Engineer: The binder, a nanobody, covers a mostly helical surface of a bacterial DsrE family protein, where hydrophobic side chains lie among acidic and polar ones.

Target: MDGQHLHILWTNADPVVFDKMVLMYAVNSLVRGWWEKVTVILWGETSRLAAADPAVKERIVLAMEQGVKFSACITCAKELGVEQALRDMGLEVISWGPPLTELLKTRAPLLTV

Starting nanobody: QVQLVESGGGMVQPGGSLRLSCAASGFTFRRYNMAWVRRAPGKGPEWVSTIFPLYGFTYYADSVKGRFTISRDNAKNTLYLQMNSLKPEDTALYYCARFKATRIRLLPTSIDYWGQGTQVTVSS

Folding the sequences together gives this model.
């Protein structure tokens, strides 16, 4: 069952990479049933991009309505000054160090972009 | 008030074509998955096609693949169904439907609003 949950560690802050790869794959994966769950992890500059770019923000909100989960690393979000903006959008904001380590050690499905 | 108003139905011979329209109002159309569902005489609802708000991904029932094309115009809040190569078994009342704003499977059970329907009759 855990093999049906894809995590995408999204670190590349190019909006085209987000739109044409990360978001397109995440949404299509759920809609077509390729994965039962998809979580996009924001870590690094992507947290600033999501908080600041209106087009990226809108697409994230729409994708969450389609069932894609978005979750940001809290330490990074605080240091970049965007924690509240991300929470206001409805994103989960948590410590990702331990959960990412567990994903890696258990060889869970993880795509790094 | 959510409103979905279908039009474009009619009578057509086998092999013919029709284009259905659905005018949507009372909600932010571009944010919702939209579907066509049909109800043949004496039968329950049958899902026909769904179109998603992101990237325009489209899905079709096996019985209509290659013959029907769903599309949407978000600027006009309108959903369309182009029906080609029509068969007598396509005879049905066709409904425009809105999916719930949550994750949607390709099943009619996720639909929260329906229009009144437009009749399509294919007869030889």
């Amino acid at each position: 069952m855990d093999g049906q949950h894809l995590h995408i560690l999204w670190t590349n802050a190019d909006p085209v990479v987000f739109d044409k790869m990360v978001l397109m794959y995440a949404v299509n994966s759920l809609v077509r049933g390729w994965w039962e769950k998809v979580t996009v992890i924001l870590w690094g500059e992507t947290s600033r991009l999501a908080a600041a770019d209106p087009a990226v923000k809108e697409r994230i909100v729409l994708a969450m309505e389609q069932g894609v989960k978005f979750s940001a690393c809290i330490t990074c979000a605080k240091e970049l000054g965007v924690e509240q903006a991300l929470r206001d959008m409805g994103l989960e904001v948590i410590s990702w160090g331990p959960p990412l380590t567990e994903l890696l050690k258990t060889r869970a499905p993880l795509l790094t972009v | 008030q959510v409103q979905l108003v279908e039009s474009g139905g009619g009578m057509v011979q086998p092999g013919g074509s029709l284009r259905l329209s659905c005018a949507a109002s009372g909600f932010t159309f571009r944010r919702y998955n939209m579907a066509w569902v049909r109800r043949a005489p004496g039968k329950g609802p049958e899902w026909v096609s769904t179109i998603f708000p992101l990237y325009g991904f489209t899905y079709y029932a096996d019985s209509v693949k290659g013959r029907f094309t769903i599309s949407r115009d978000n600027a006009k809040n309108t959903l369309y169904l182009q029906m080609n190569s029509l068969k007598p078994e396509d005879t049905a009342l066709y409904y425009c439907a809105r999916f719930k704003a949550t994750r949607i499977r390709l099943l009619p059970t996720s639909i929260d609003y329906w229009g009144q329907g437009t009749q399509v009759t294919v007869s030889s």

Analyst: Every structure and binding outcome here is computed, not measured. Numbering is sequential along each chain, with no antibody scheme. Substituted residues are the binder's, and the partners they touch are the target's. Each step is compared with the parent, the best design so far.

Engineer: What happens with tyrosine in place of Phe52 and tryptophan in place of Phe57?

Analyst: In CDR2, Phe52 rests on Val31, and Phe57 on Val27 and Asn28. Predicted affinity falls sharply. No reliable pose emerges, so crowding by the larger rings is only a guess.

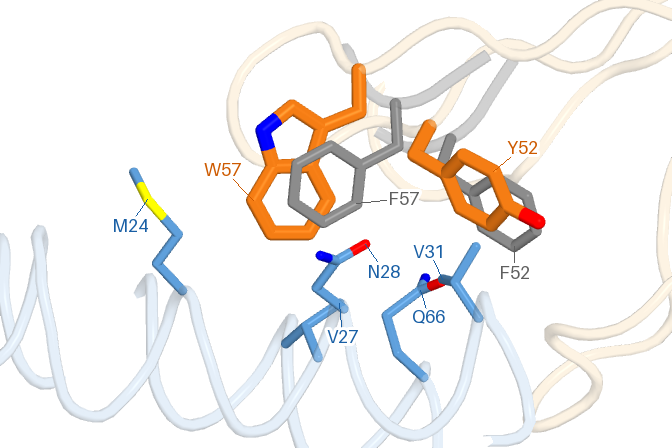
Tyrosine in place of Phe52 and tryptophan in place of Phe57, old side chains gray and new orange, with target Val27, Asn28 and Val31 in blue. In every panel, a dashed line is a polar contact in that particular model; the text follows the consensus of the predictions, so the two can differ.

Engineer: And leucine in place of both Phe99 and Ile104?

Analyst: Neither CDR3 residue touches the target steadily. The variant scores below the parent. Its placement is uncertain, and the contacts offer no explanation.

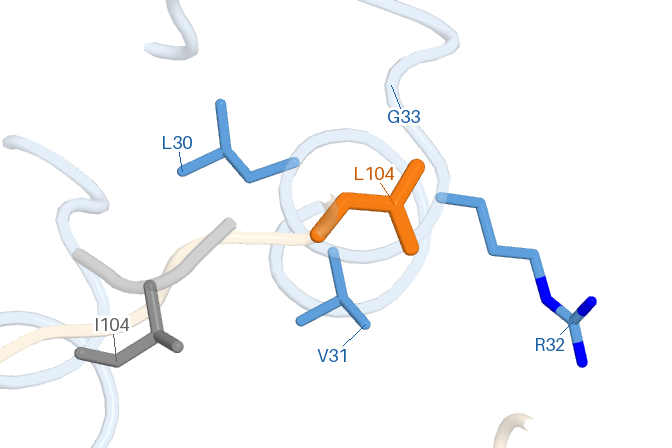
Leucine in place of Ile104, overlaid on the parent's pose, with target Leu30 and Val31.

Engineer: What about serine in place of Asn33 and phenylalanine in place of Tyr55?

Analyst: Asn33 in CDR1 hydrogen-bonds to Gln66. Tyr55 in CDR2 hydrogen-bonds to Asp19 and lies against Leu23 and Met24. Predicted binding is reduced, with no dependable pose. Losing the tyrosine hydroxyl, the asparagine's reach, or both could be responsible.

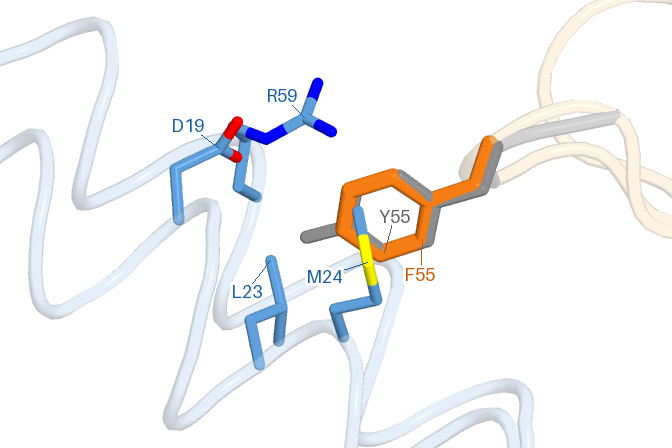
Phenylalanine in place of Tyr55, with target Asp19, Leu23 and Met24.

Engineer: Valine in place of Phe52, with methionine in place of Arg103?

Analyst: Phe52 covers Val31, while Arg103 in CDR3 hydrogen-bonds to the Glu36 backbone. This scores far below the parent and cannot be placed confidently. Valine offers less surface and methionine cannot donate that bond, so either may contribute.

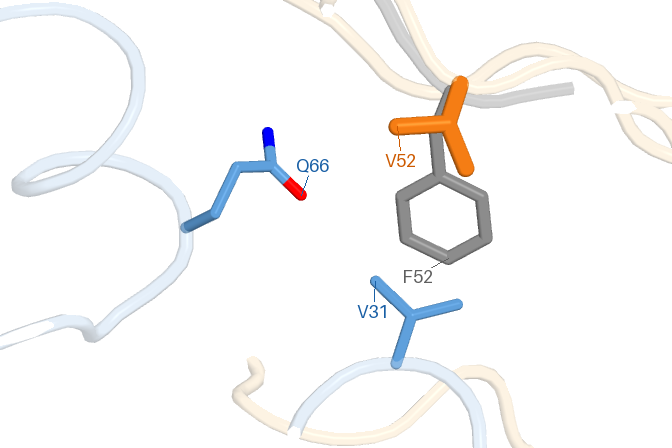
Valine in place of Phe52, with target Val31 and Gln66.

Engineer: How about valine in place of Pro53 and leucine in place of Phe99?

Analyst: Pro53 in CDR2 touches Gln66, and Phe99 has no steady partner. Predicted affinity rises, and both substitutions carry forward. Val53 reaches Leu62 as well as Gln66, while Leu99 makes no lasting contact. The binder's Ile104 gains Val31, though its Arg31 leaves Leu62. Valine may improve hydrophobic packing, but Leu99 could also help indirectly.

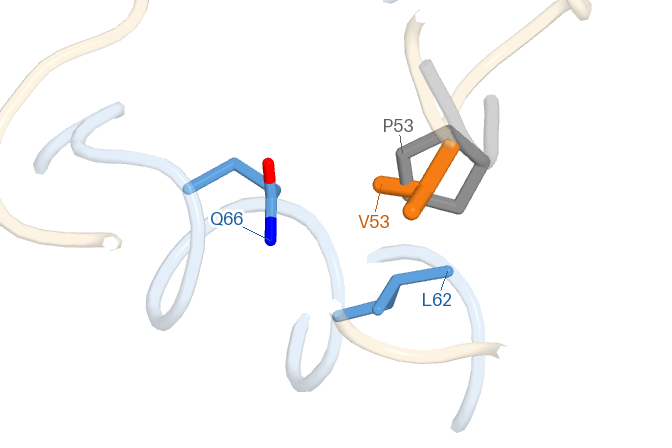
Valine in place of Pro53, with target Leu62 and Gln66.

Engineer: On this parent, what of tyrosine in place of Phe52 and tryptophan in place of Phe57?

Analyst: The old rings cover Val31, Val27 and Asn28. Predicted binding is reduced. The new rings keep those contacts and Trp57 adds Met24, but the binder's Tyr55 and Tyr59 lose hydrogen bonds to Asp19 and Asn28, respectively. Extra bulk may displace these neighbors.

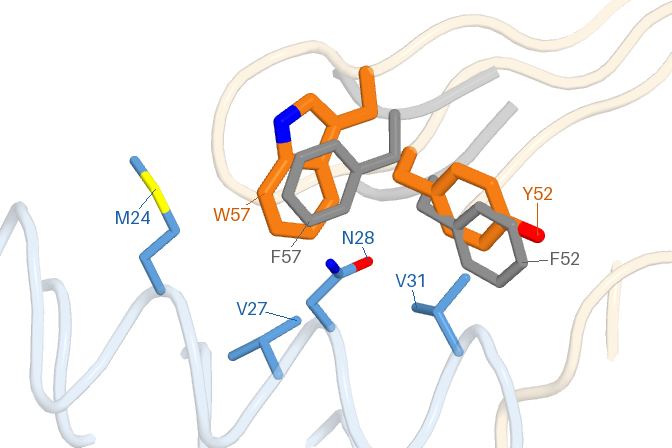
Tyrosine in place of Phe52 and tryptophan in place of Phe57, with target Met24, Val27 and Val31.

Engineer: And tyrosine in place of Phe52 with leucine in place of Ile104?

Analyst: Phe52 meets Val31, and Ile104 now sits against Leu30, Val31 and Gln66. The pair scores below the parent. Tyr52 keeps Val31, but Leu104 only grazes its three partners, suggesting that side-chain shape matters there.

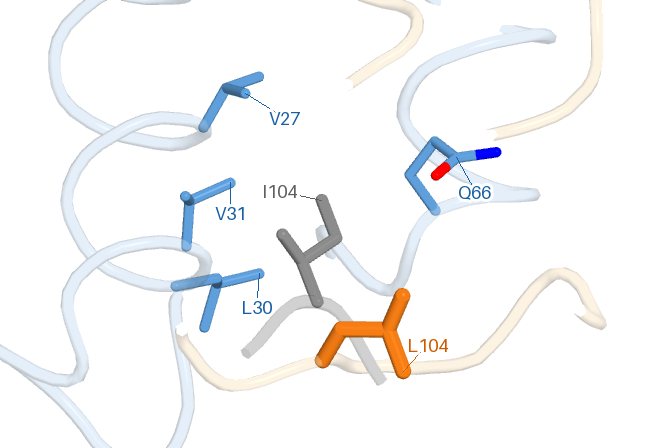
Leucine in place of Ile104, with target Leu30, Val31 and Gln66.

Engineer: What about asparagine in place of Leu54 and serine in place of Ile104?

Analyst: Leu54 in CDR2 nestles among Val27, Leu62 and Ala63, and Ile104 against Leu30, Val31 and Gln66. Predicted affinity falls steeply, and no trustworthy pose remains. Polar side chains probably suit this hydrophobic patch poorly, though their separate effects are unknown.

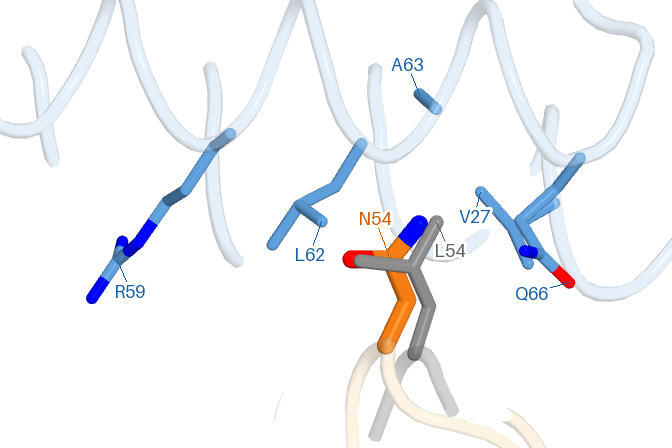
Asparagine in place of Leu54, with target Val27, Leu62 and Ala63.

Engineer: Tyrosine in place of Phe52, with glycine in place of Thr102?

Analyst: Phe52 touches Val31, while Thr102 in CDR3 has no stable contact. Predicted binding is essentially unchanged, so the parent stays. Tyr52 retains Val31 and Gly102 forms a backbone-to-backbone hydrogen bond with Glu65, but the binder's Tyr59 loses Asn28, Val31 and Arg32. Gains and losses may cancel.

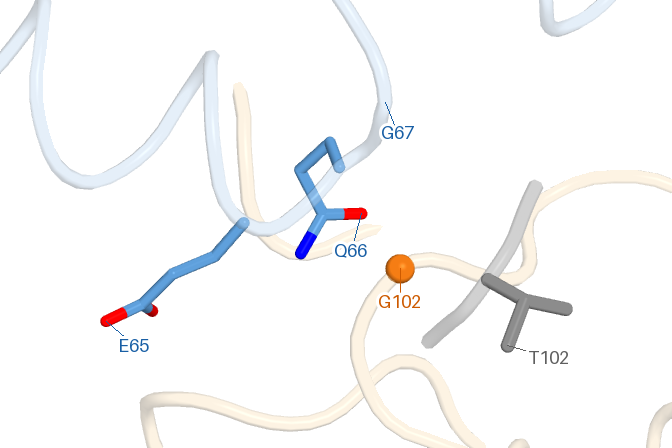
Glycine in place of Thr102, with target Glu65 and Gln66.

Engineer: How do tryptophan in place of Phe57 and glycine in place of Ile104 fare?

Analyst: Phe57 lies on Val27 and Asn28, and Ile104 on Leu30, Val31 and Gln66. Predicted affinity falls. Trp57 adds Met24, but Gly104 hardly reaches the target and the binder's Tyr59 loses its hydrogen bonds. Lost packing and a crowding ring are both plausible causes.

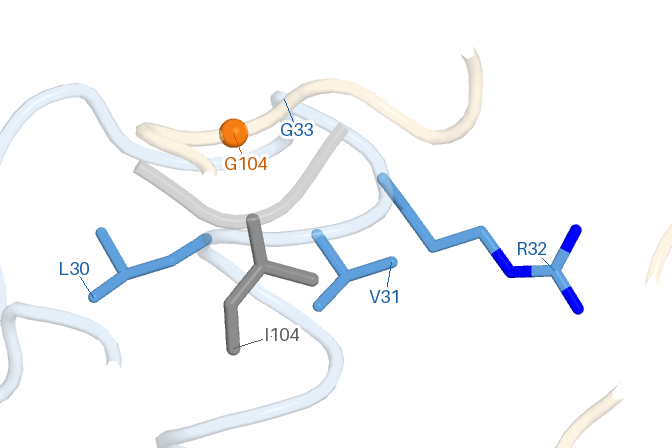
Glycine in place of Ile104, the parent overlaid on the new pose, with target Leu30 and Val31.

Engineer: And threonine in place of Ile104 with leucine in place of Arg105?

Analyst: Ile104 has those same partners, and Arg105 merely brushes Leu30, Val31 and Glu36. The variant scores below the parent. Neither new residue holds a steady contact, so the missing isoleucine packing may again matter.

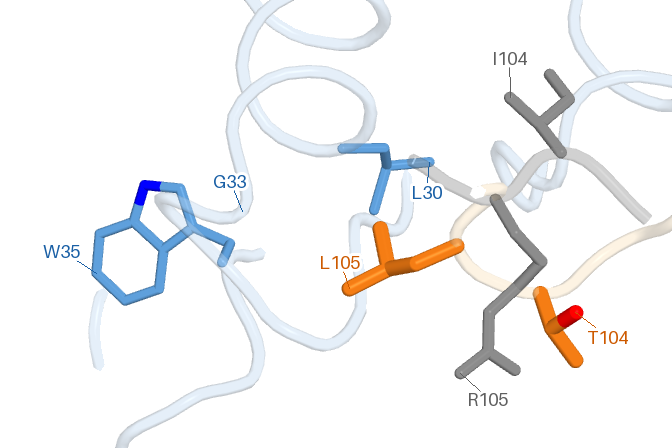
Threonine in place of Ile104 and leucine in place of Arg105, the parent overlaid on the new pose, with target Leu30 and Trp35.

Engineer: What do valine in place of Phe52 and methionine in place of Arg103 do on this parent?

Analyst: Phe52 covers Val31, and Arg103 now both hydrogen-bonds and forms a salt bridge with Glu36. Predicted binding is reduced. Val52 still touches Val31, but Met103 finds no steady partner, making the lost charge pair a likely contributor.

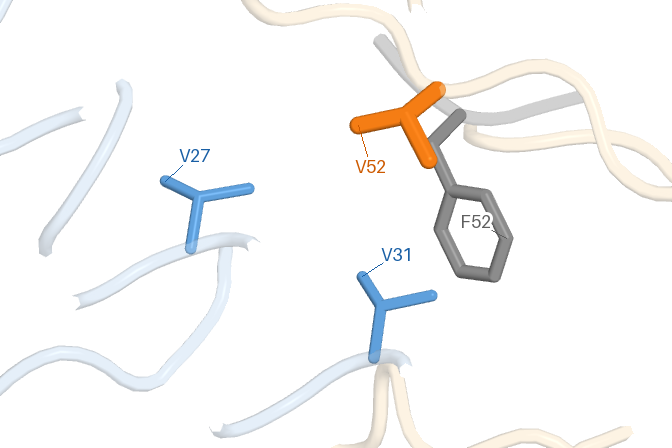
Valine in place of Phe52, with target Val27 and Val31.

Engineer: And valine in place of Phe52 with lysine in place of Arg103?

Analyst: The old partners are again Val31 and Glu36. Predicted affinity falls, with no reliable pose. Keeping the charge is not enough here: arginine's geometry, the aromatic ring, or both may be needed.

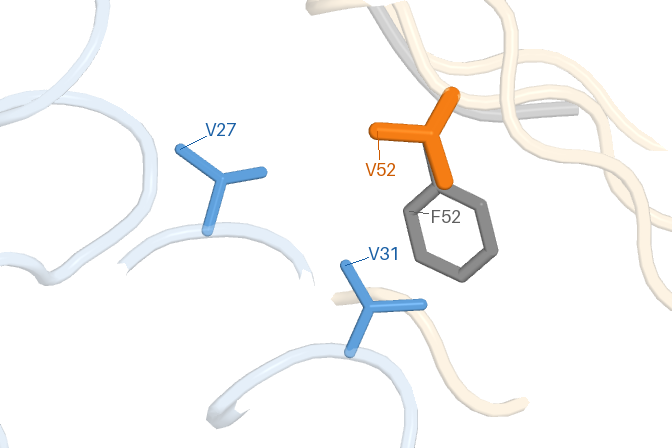
Valine in place of Phe52, beside target Val27 and Val31.

Engineer: What about lysine in place of Arg105 and aspartate in place of Leu106?

Analyst: Arg105 skims Leu30, Val31 and Glu36, and Leu106 only grazes Val31. This scores far above the parent, and both substitutions carry forward. Lys105 forms a salt bridge with Glu36, while Asp106 has no steady contact. In the binder, Thr102 gains Gln66, Arg103 gains Leu30, and Ile104 hydrogen-bonds to Val31 backbone to backbone, although Tyr59 loses its contacts. CDR3 seems to settle more closely, through either substitution or both.

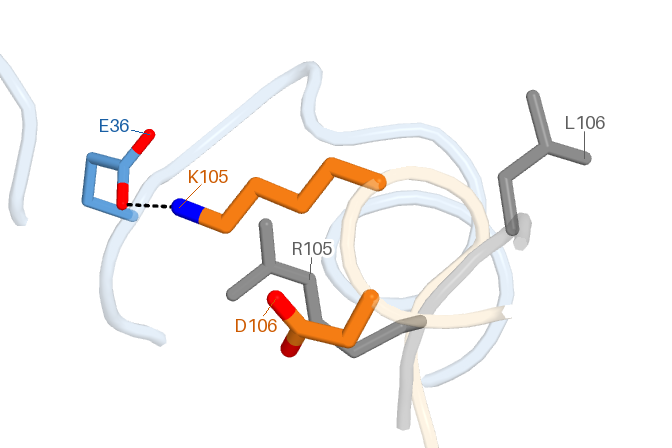
Lysine in place of Arg105 and aspartate in place of Leu106, the earlier binder overlaid on the new pose, with target Glu36.

Engineer: How about lysine in place of Phe57 and tryptophan in place of Arg103?

Analyst: Phe57 now spans Val27, Asn28 and Val31. Arg103 leans on Leu30 and holds Glu36 through both a salt bridge and a hydrogen bond to its backbone. Predicted affinity falls sharply, and the binder's position is uncertain. Lysine would bring a charge to a largely hydrophobic patch, and tryptophan cannot form the salt bridge, so either could explain the drop.

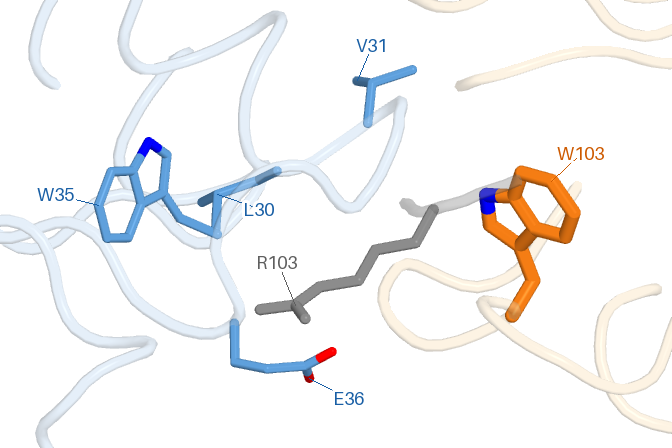
Tryptophan in place of Arg103, overlaid on the parent's pose, with target Leu30, Trp35 and Glu36.

Engineer: And phenylalanine in place of Arg31 with arginine in place of Lys105?

Analyst: Arg31 in CDR1 touches Leu62 and pairs with Glu65, while Lys105 pairs with Glu36. Predicted binding is reduced. Arg105 keeps its salt bridge, but Phe31 retains only Leu62. That points toward the lost Glu65 bridge, without isolating it.

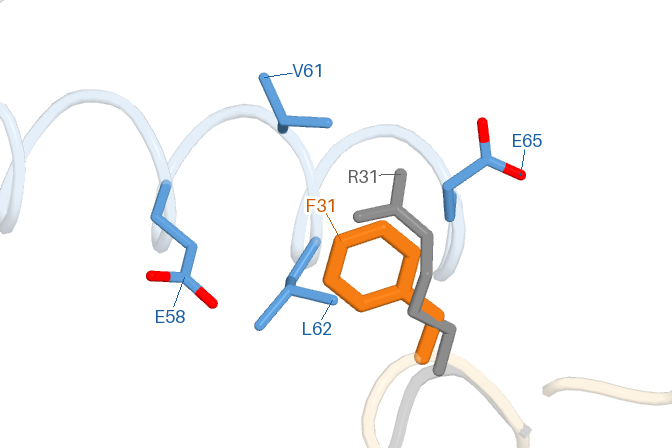
Phenylalanine in place of Arg31, with target Leu62 and Glu65.

Engineer: Which design is best overall?

Analyst: It has valine in place of Pro53, leucine in place of Phe99, lysine in place of Arg105 and aspartate in place of Leu106. It scores far above the starting nanobody, and its interface is predicted with moderate confidence.

Final nanobody: QVQLVESGGGMVQPGGSLRLSCAASGFTFRRYNMAWVRRAPGKGPEWVSTIFVLYGFTYYADSVKGRFTISRDNAKNTLYLQMNSLKPEDTALYYCARLKATRIKDLPTSIDYWGQGTQVTVSS

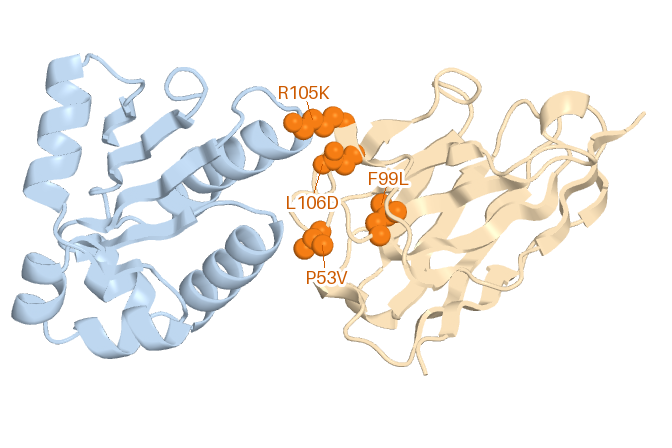
The whole final complex, target pale blue and binder pale orange, with the side chains that differ from the start as orange spheres.

Engineer: What does this target want from a binder?

Analyst: The predictions favor a hydrophobic center ringed by positive charges. In CDR2, the binder's Phe52, Val53, Leu54 and Phe57 cover the target's Val27, Val31, Leu62, Ala63 and Gln66. Tyr55 adds packing and hydrogen bonds to the target's Asp19, while Asn33 in CDR1 bonds to Gln66. In CDR3, isoleucine is favored at position 104, against the target's Val31. Around this center, the binder's Arg30 pairs with Glu58, Arg31 with Glu65, and both Arg103 and Lys105 with Glu36.

Because the substitutions come in pairs, advice on any single position is an inference. Tyrosine at binder position 52 appears tolerable in one pairing, but the predictions weigh against valine there, asparagine at 54, tryptophan or lysine at 57, and replacing Ile104. They also favor keeping the hydrogen bonds of Asn33 and Tyr55, and the arginines at 31 and 103 that meet the target's acidic rim.